Client: The target is Down syndrome cell adhesion molecule-like, from Araneoidea.

Target sequence: MASKGLRVYAVPIFAFWIFSGVMSFSEHRAPTFTIEPPNKVMFLNSSGESVHCAALGNPRPSISWVLADGTAVQDLPGLRLALANGTLLFLPFMAESYRQDIHASTYRCIASNLVGKISSRDIRIRAGMSYI

Starting minibinder: MDIDLQKYVAGFLDWNPKDDPSVEELLRLFIKAILKNHGVTDPDEVERVFQEAYEYYKRRRERRRRQQ

Structure prediction before any mutation:
Amino acid sequence: MASKGLRVYAVPIFAFWIFSGVMSFSEHRAPTFTIEPPNKVMFLNSSGESVHCAALGNPRPSISWVLADGTAVQDLPGLRLALANGTLLFLPFMAESYRQDIHASTYRCIASNLVGKISSRDIRIRAGMSYI
Amino acid sequence: MDIDLQKYVAGFLDWNPKDDPSVEELLRLFIKAILKNHGVTDPDEVERVFQEAYEYYKRRRERRRRQQ
């Protein structure tokens, strides 16, 4: 007859485990690259190029682009865009519009969330000229 | 279309100001690159958007000449 008290005491232990298991599904994780750009990207002014960067983490990381010196890459409509999907887009351009600080520069992709911040390898961009 | 075509054509003119015989084909390649990065690759749709961009380009270039 004394075993009924032990059953009541055991129920909180099982509820505690279920509660702990639910909380573990929301664990935060530092970013890890799932798409990391290569060390060197060469393209022609007639084609442009897309440089993809992606990362996973919890919360979902934001992607941004910097030059080698840490300067943030700003959008230049008509020439170079840092798209919301993590792509750095170099648009086609006339040879006269070549810019060394854009088309012959080193870039890095930055993935960041509340837990951490990581930087890709150096990405050497080199645009070449072709006739259109 | 969710793409701000007028902004991109204005930027194209700012960075490619020379009125060169090749400008039409360069603008076509430019529009194709933008559309590809928005998931639009259907050739008929690409050509339609390019034609719209080219009409806007011609009007904007003419406006710039008048301001000289």

Consultant: Every structure and effect here is predicted; none comes from a binding measurement.

Client: The first design has K18E and V23D. Binder K18, in a loop, forms a salt bridge with target E96, and V23, in helix 2, rests on target M94. How does the interaction change?

Consultant: It is predicted to be greatly diminished, with no reliable bound pose, so the start remains our template. E18 may repel target E96, while D23 puts a charge against a hydrophobic methionine.

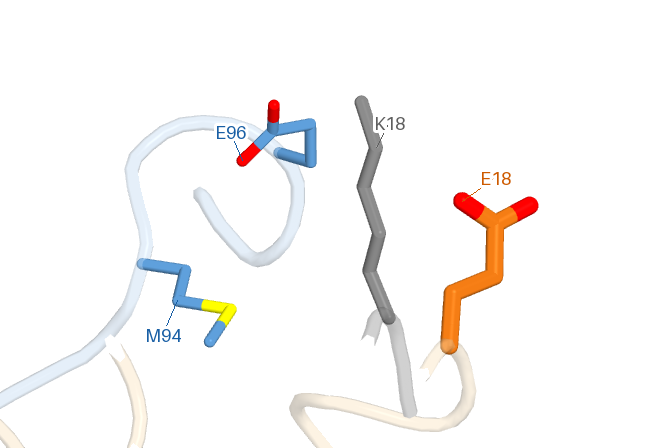
K18E overlaid on the template's pose near target M94 and E96, with the old side chain gray, the new one orange and target residues blue. These views use one predicted model apiece and draw its polar contacts as dashes; a bond that most other predictions lack is treated as absent in the text.

Client: Binder Y8, in helix 1, touches target L81. In helix 2, L29 meets target S46 and P92, and F30 meets target G78 and L91. Do Y8V, L29Y and F30Y together make a better binder?

Consultant: No, a far poorer one is predicted, with no dependable placement. Valine may fall short of target L81, and the tyrosines may crowd their neighbors.

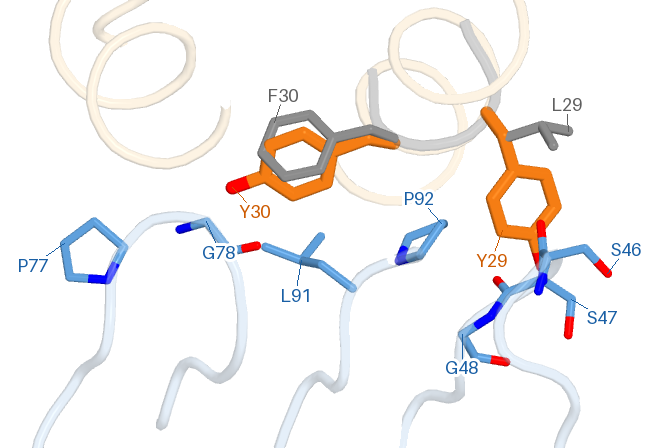
F30Y and L29Y overlaid near target S46, G78, L91 and P92.

Client: Binder L26, in helix 2, lies against target P92, F93 and M94. Is L26Q beneficial, detrimental or neutral?

Consultant: Strongly detrimental in the prediction, which yields no convincing complex. A polar amide probably suits that hydrophobic patch poorly.

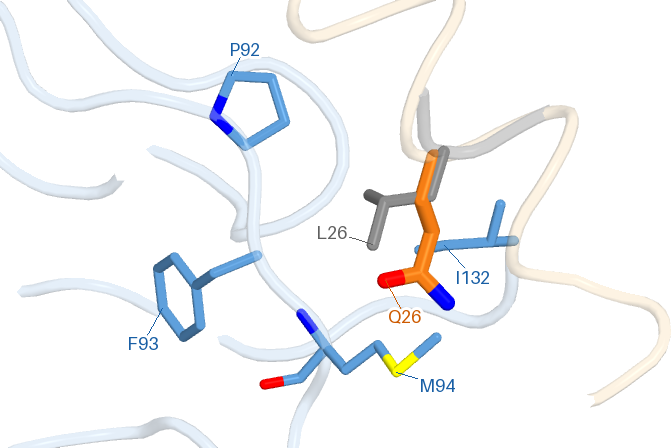
L26Q overlaid near target P92, F93 and M94.

Client: Take Y8L with F12M, both in helix 1. Y8 contacts target L81, while F12 grazes target G78. Does this design gain or lose affinity?

Consultant: It loses much predicted affinity, and its pose is uncertain. Both positions stay hydrophobic, so ring shape may matter at one or both.

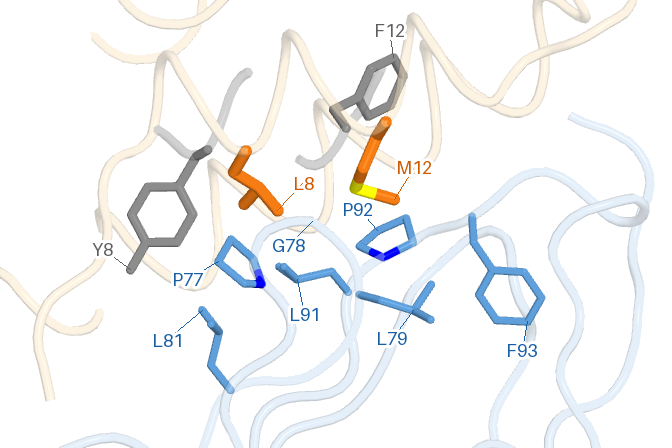
Y8L and F12M overlaid near target G78 and L81.

Client: Binder W15, in helix 1, contacts target L76, G78, L79 and R99 and hydrogen-bonds to P77 and S97. Binder L26 covers target P92 to M94. Binder N37, in helix 2, hydrogen-bonds to target S50 and touches L83 and L89. How do W15F, L26F and N37V alter the interaction?

Consultant: The modelled interaction is sharply diminished, leaving no trustworthy pose. F15 cannot donate tryptophan's hydrogen bond, but any of these mutations could be responsible.

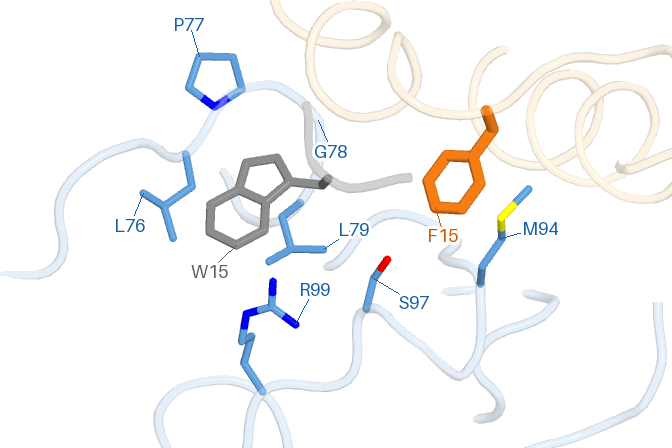
W15F overlaid near target L76 to L79, S97 and R99.

Client: Does L29Y alone, replacing the leucine against target S46 and P92, give a better binder?

Consultant: No, it is predicted to be much poorer, without a settled pose. The ring is probably too bulky there, which could also explain the earlier combination containing it.

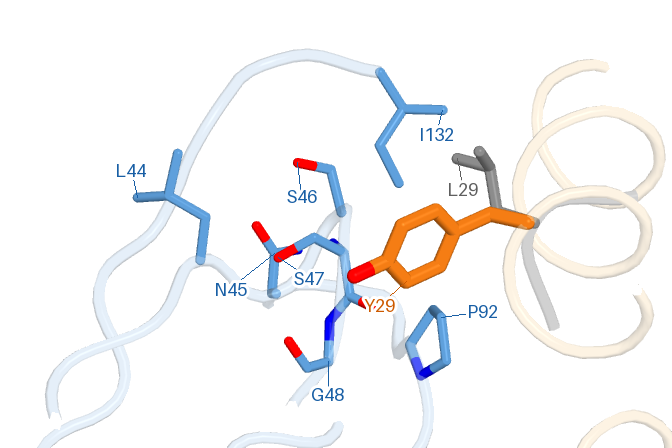
L29Y overlaid near target S46 and P92.

Client: Binder F30 touches target G78 and L91, and I34, a helical turn along the binder, shares L91. Which label fits F30H with I34R?

Consultant: Detrimental, by a wide computed margin, and no clear pose emerges. Burying arginine's charge against leucine is a plausible cost, though histidine may contribute.

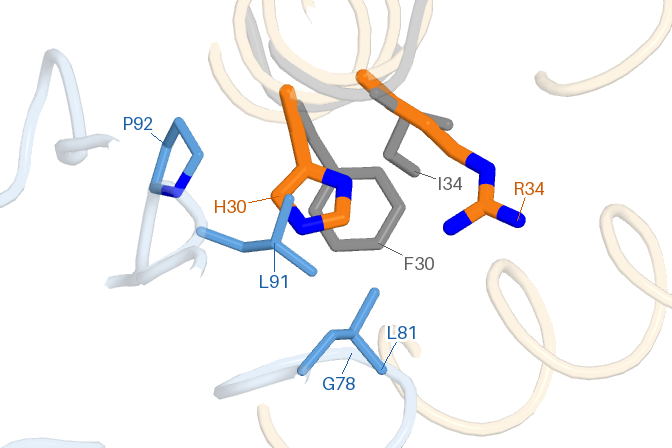
F30H and I34R overlaid near target G78, L81 and L91.

Client: Binder D2, in a loop, has no lasting contact. G11, in helix 1, skims target P77 and G78, and binder V23 meets target M94. Is affinity gained or lost with D2K, G11Q and V23D?

Consultant: Predicted affinity falls steeply, and the binder cannot be placed reliably. Charge beside target M94 is again a suspect, as is bulk at binder position 11.

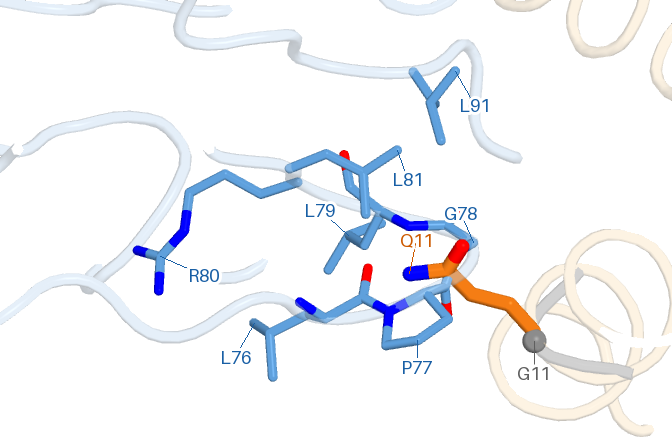
G11Q overlaid near target P77 and G78.

Client: What does F30L do, removing the ring that lies on target G78 and L91?

Consultant: It greatly diminishes the predicted interaction, with no credible docking. Leucine may lose the ring's packing while offering no polar bond in exchange.

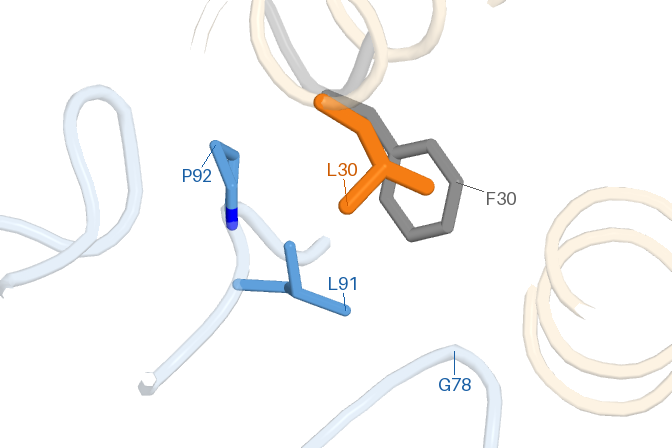
F30L overlaid near target G78, L91 and P92.

Client: Binder N37 hydrogen-bonds to target S50 and touches L83 and L89. Is the N37A version better than the template?

Consultant: Yes, it is predicted to bind far better and becomes the template. A37 touches target L89, and its backbone hydrogen-bonds to target N85. Binder H38 now reaches target L83, though W15 and N16 lose packing on target L76 and M94, respectively. A small, helix-favoring residue probably lets helix 2 settle closer.

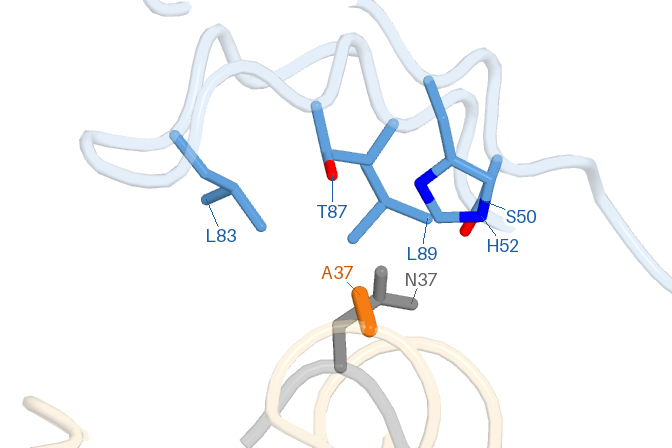
N37A beside target S50, L83 and L89.

Client: Binder Y8 touches target L81, F12 brushes target P77 and G78, and F30 meets target G78 and L91. How would you label Y8G, F12Y and F30Y together?

Consultant: Heavily detrimental, as computed, with the pose in doubt. Glycine removes a packing side chain and may loosen helix 1, although the added hydroxyls could also cost something.

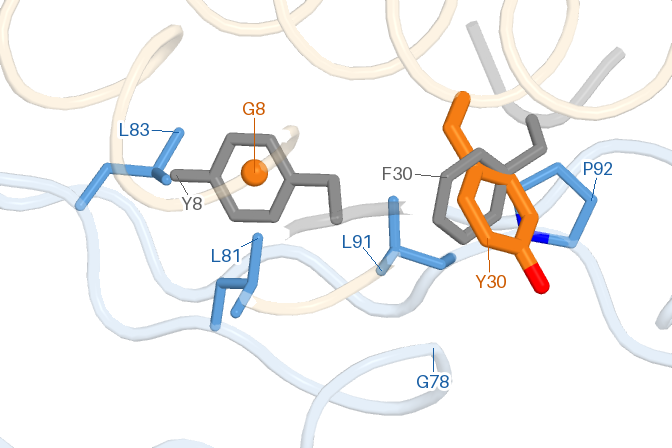
F30Y and Y8G beside target G78, L81 and L91.

Client: The binder's loop residue N16 hydrogen-bonds to target S97 and the M94 backbone, while its A37 engages target N85 and L89. Does N16D with A37E gain or lose affinity?

Consultant: It is expected to lose a great deal, and no firm pose results. Aspartate lacks asparagine's hydrogen-bond donor, and glutamate may be too large and charged for alanine's place.

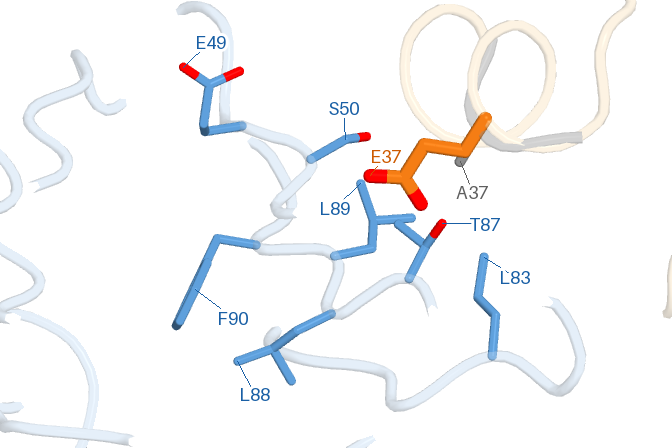
A37E overlaid near target S50, L83 and L89.

Client: Binder G11 only just reaches target P77 and G78. How does G11F alter the interaction?

Consultant: The predicted interaction is much diminished. F11 packs against both residues, but binder W15 loses its bond to the target's P77 backbone and its packing on G78 and L79. The new ring seems to displace a more valuable neighbor.

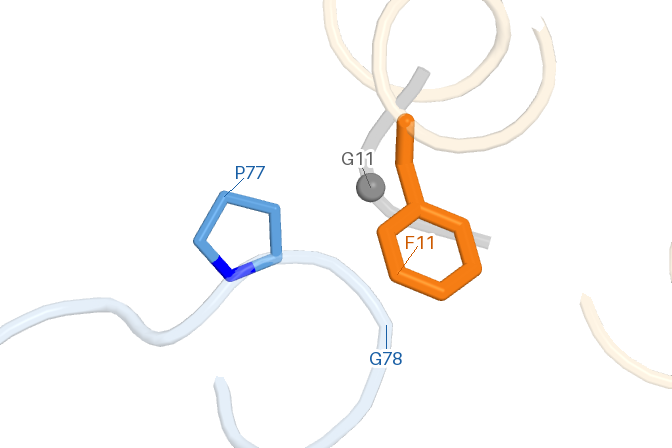
G11F beside target P77 and G78.

Client: Binder W15 bonds to target P77 and S97 and touches G78, L79 and R99. Binder H38, in helix 2, meets target L83, and Y56, in helix 3, has no stable contact. Do W15Y, H38W and Y56I make a better binder?

Consultant: Yes, the prediction is better, and all three enter the template. Y15 touches target P77, G78 and L79 and keeps its backbone bond to S97. Binder W38 spreads over target L83, A84 and N85. Binder N16 loses its bond to target S97, and L26 its contact with target I132. The broader ring at 38 may drive the gain, but no design isolates it.

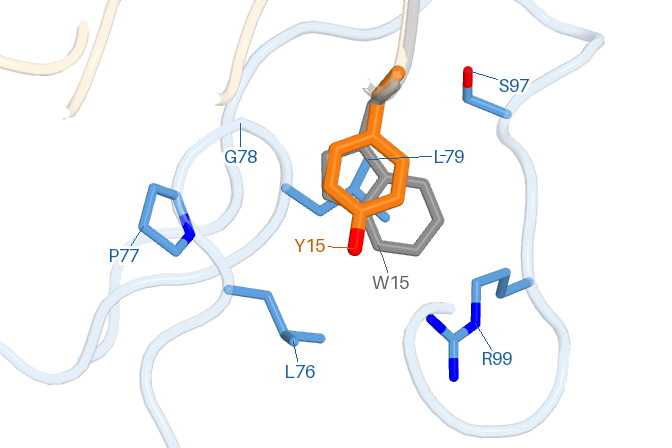
W15Y beside target P77, G78, L79 and S97.

Client: Binder G11 grazes target P77 and G78, and F30 rests on target G78 and L91. Is G11Y with F30Y beneficial, detrimental or neutral?

Consultant: Severely detrimental in the model. Y11 touches target P77, and Y30 keeps only target L91. Binder K7 leaves target P77. Binder Y15 trades its backbone bond to target S97 for packing and a side-chain bond, and N16 loses its bond to target M94. Bulk at 11 may again shift helix 1.

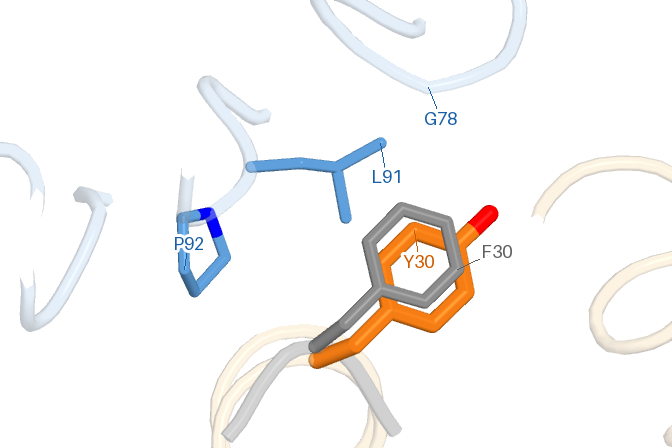
F30Y beside target G78, L91 and P92.

Client: F30N replaces that same ring on target G78 and L91, and R60E changes a helix 3 residue with no persistent contact. Does the pair gain or lose affinity?

Consultant: It gains predicted affinity, and both join the template. N30 touches target L91 and hydrogen-bonds to the P92 backbone. Binder Y8 adds packing on target P77 and a bond to the G78 backbone, and binder I34 reaches target L81. Binder K7, Y15 and N16 lose contacts with target P77, G78 and M94, respectively. The amide's bond may repay the missing ring as leucine could not, though R60E may contribute.

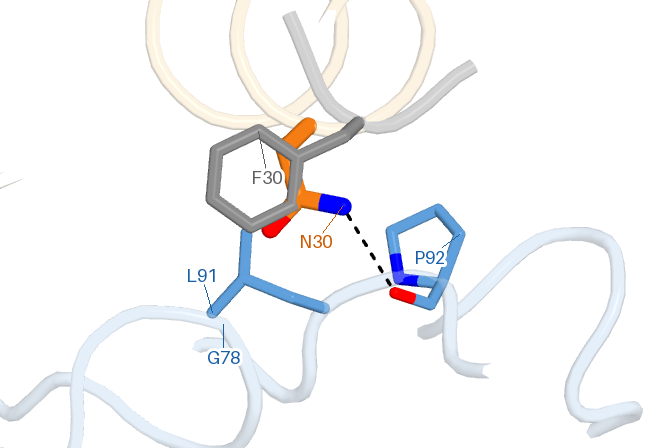
F30N beside target G78, L91 and P92.

Client: With binder N30 on target L91 and bonded to P92, how does N30Q affect the interaction?

Consultant: It leaves the predicted strength about unaltered, so the template stays. Q30 touches target G78 and L91 and bonds to the backbones of G78 and P92. Greater flexibility may offset the extra bond.

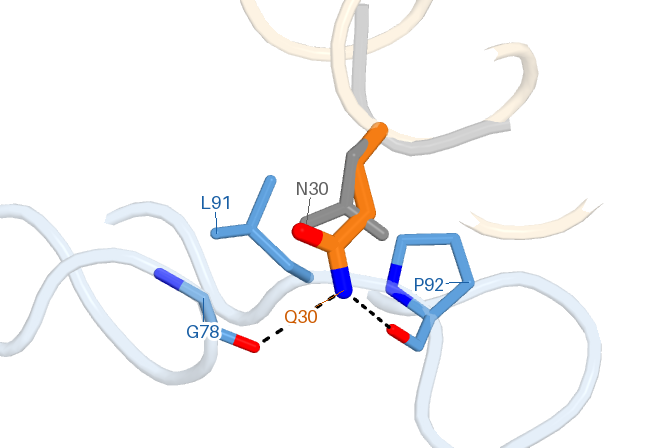
N30Q beside target G78, L91 and P92.

Client: Binder A33, in helix 2, lightly brushes target L89, L91 and P92. Is the A33V version a better binder?

Consultant: No, they are predicted to be on par, and alanine stays. V33 packs against all three, but binder I34 loses target L89, suggesting an even trade.

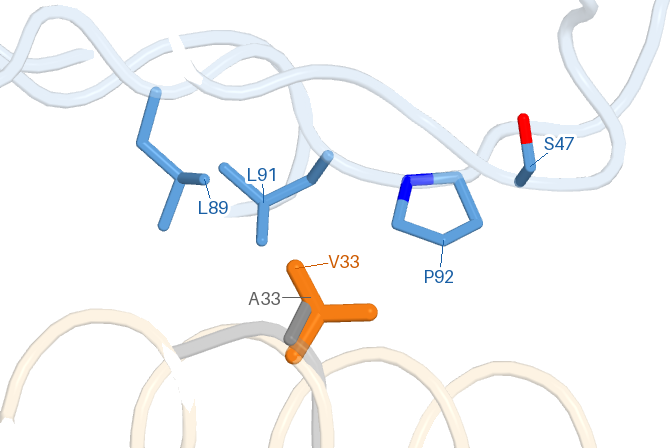
A33V beside target L89, L91 and P92.

Client: Binder F12 has only glancing contact with target P77 and G78. Does F12I gain or lose affinity?

Consultant: Neither; computed affinity is about unchanged, and the template keeps F12. I12 is just as peripheral. Binder K7 gains a salt bridge to target D75 and packing on P77, perhaps balancing binder Y8's lost contacts with target P77 and G78.

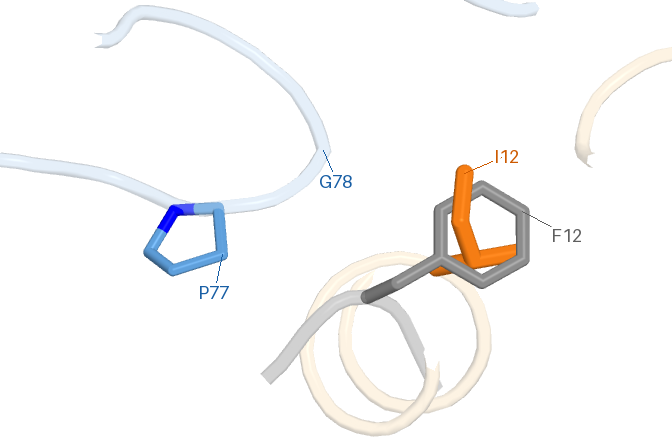
F12I beside target P77 and G78.

Client: Which design ranks best overall?

Consultant: The template carrying W15Y, F30N, N37A, H38W, Y56I and R60E. It is predicted to bind far better than the start, with a confidently modelled interface.

Its sequence: MDIDLQKYVAGFLDYNPKDDPSVEELLRLNIKAILKAWGVTDPDEVERVFQEAYEIYKRERERRRRQQ

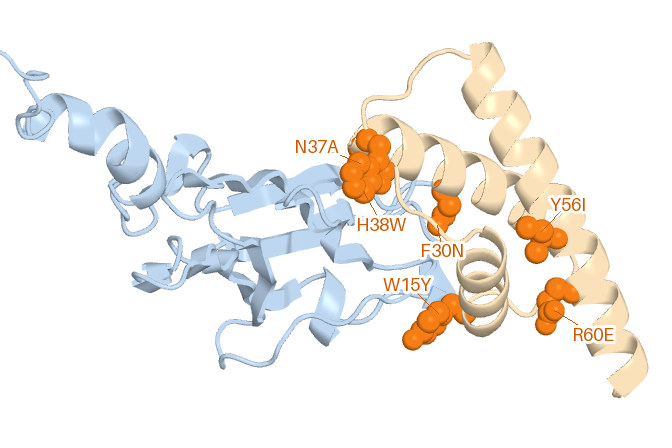
The whole final complex, with the target pale blue, the binder pale orange and side chains that differ from the start as orange spheres.

Client: What does this target want from a binder?

Consultant: The predictions favor close hydrophobic packing, supported by hydrogen bonds involving the backbone. On helix 1, that means aromatics at 8 and 15 against the target's L76 to L81 stretch, with glycine leaving room at 11. Position 12 accepts isoleucine as well as phenylalanine.

On helix 2, they favor leucines at 26 and 29 around target P92, and at 30 an amide able to reach its backbone. Position 33 takes alanine or valine, and isoleucine at 34 covers target L81, L89 and L91. Alanine at 37 is the clearest single gain. Tryptophan at 38 covers target L83 to N85, though, like Y15 and N30, it is judged only alongside other mutations.

The predictions argue against a large ring at 11, glutamine at 26, tyrosine at 29 and leucine at 30. Charges at 23, 34 and 37, reversed charge at 18, smaller residues at 8, and tyrosine or histidine at 30 also look unfavorable, but that evidence comes only from combinations.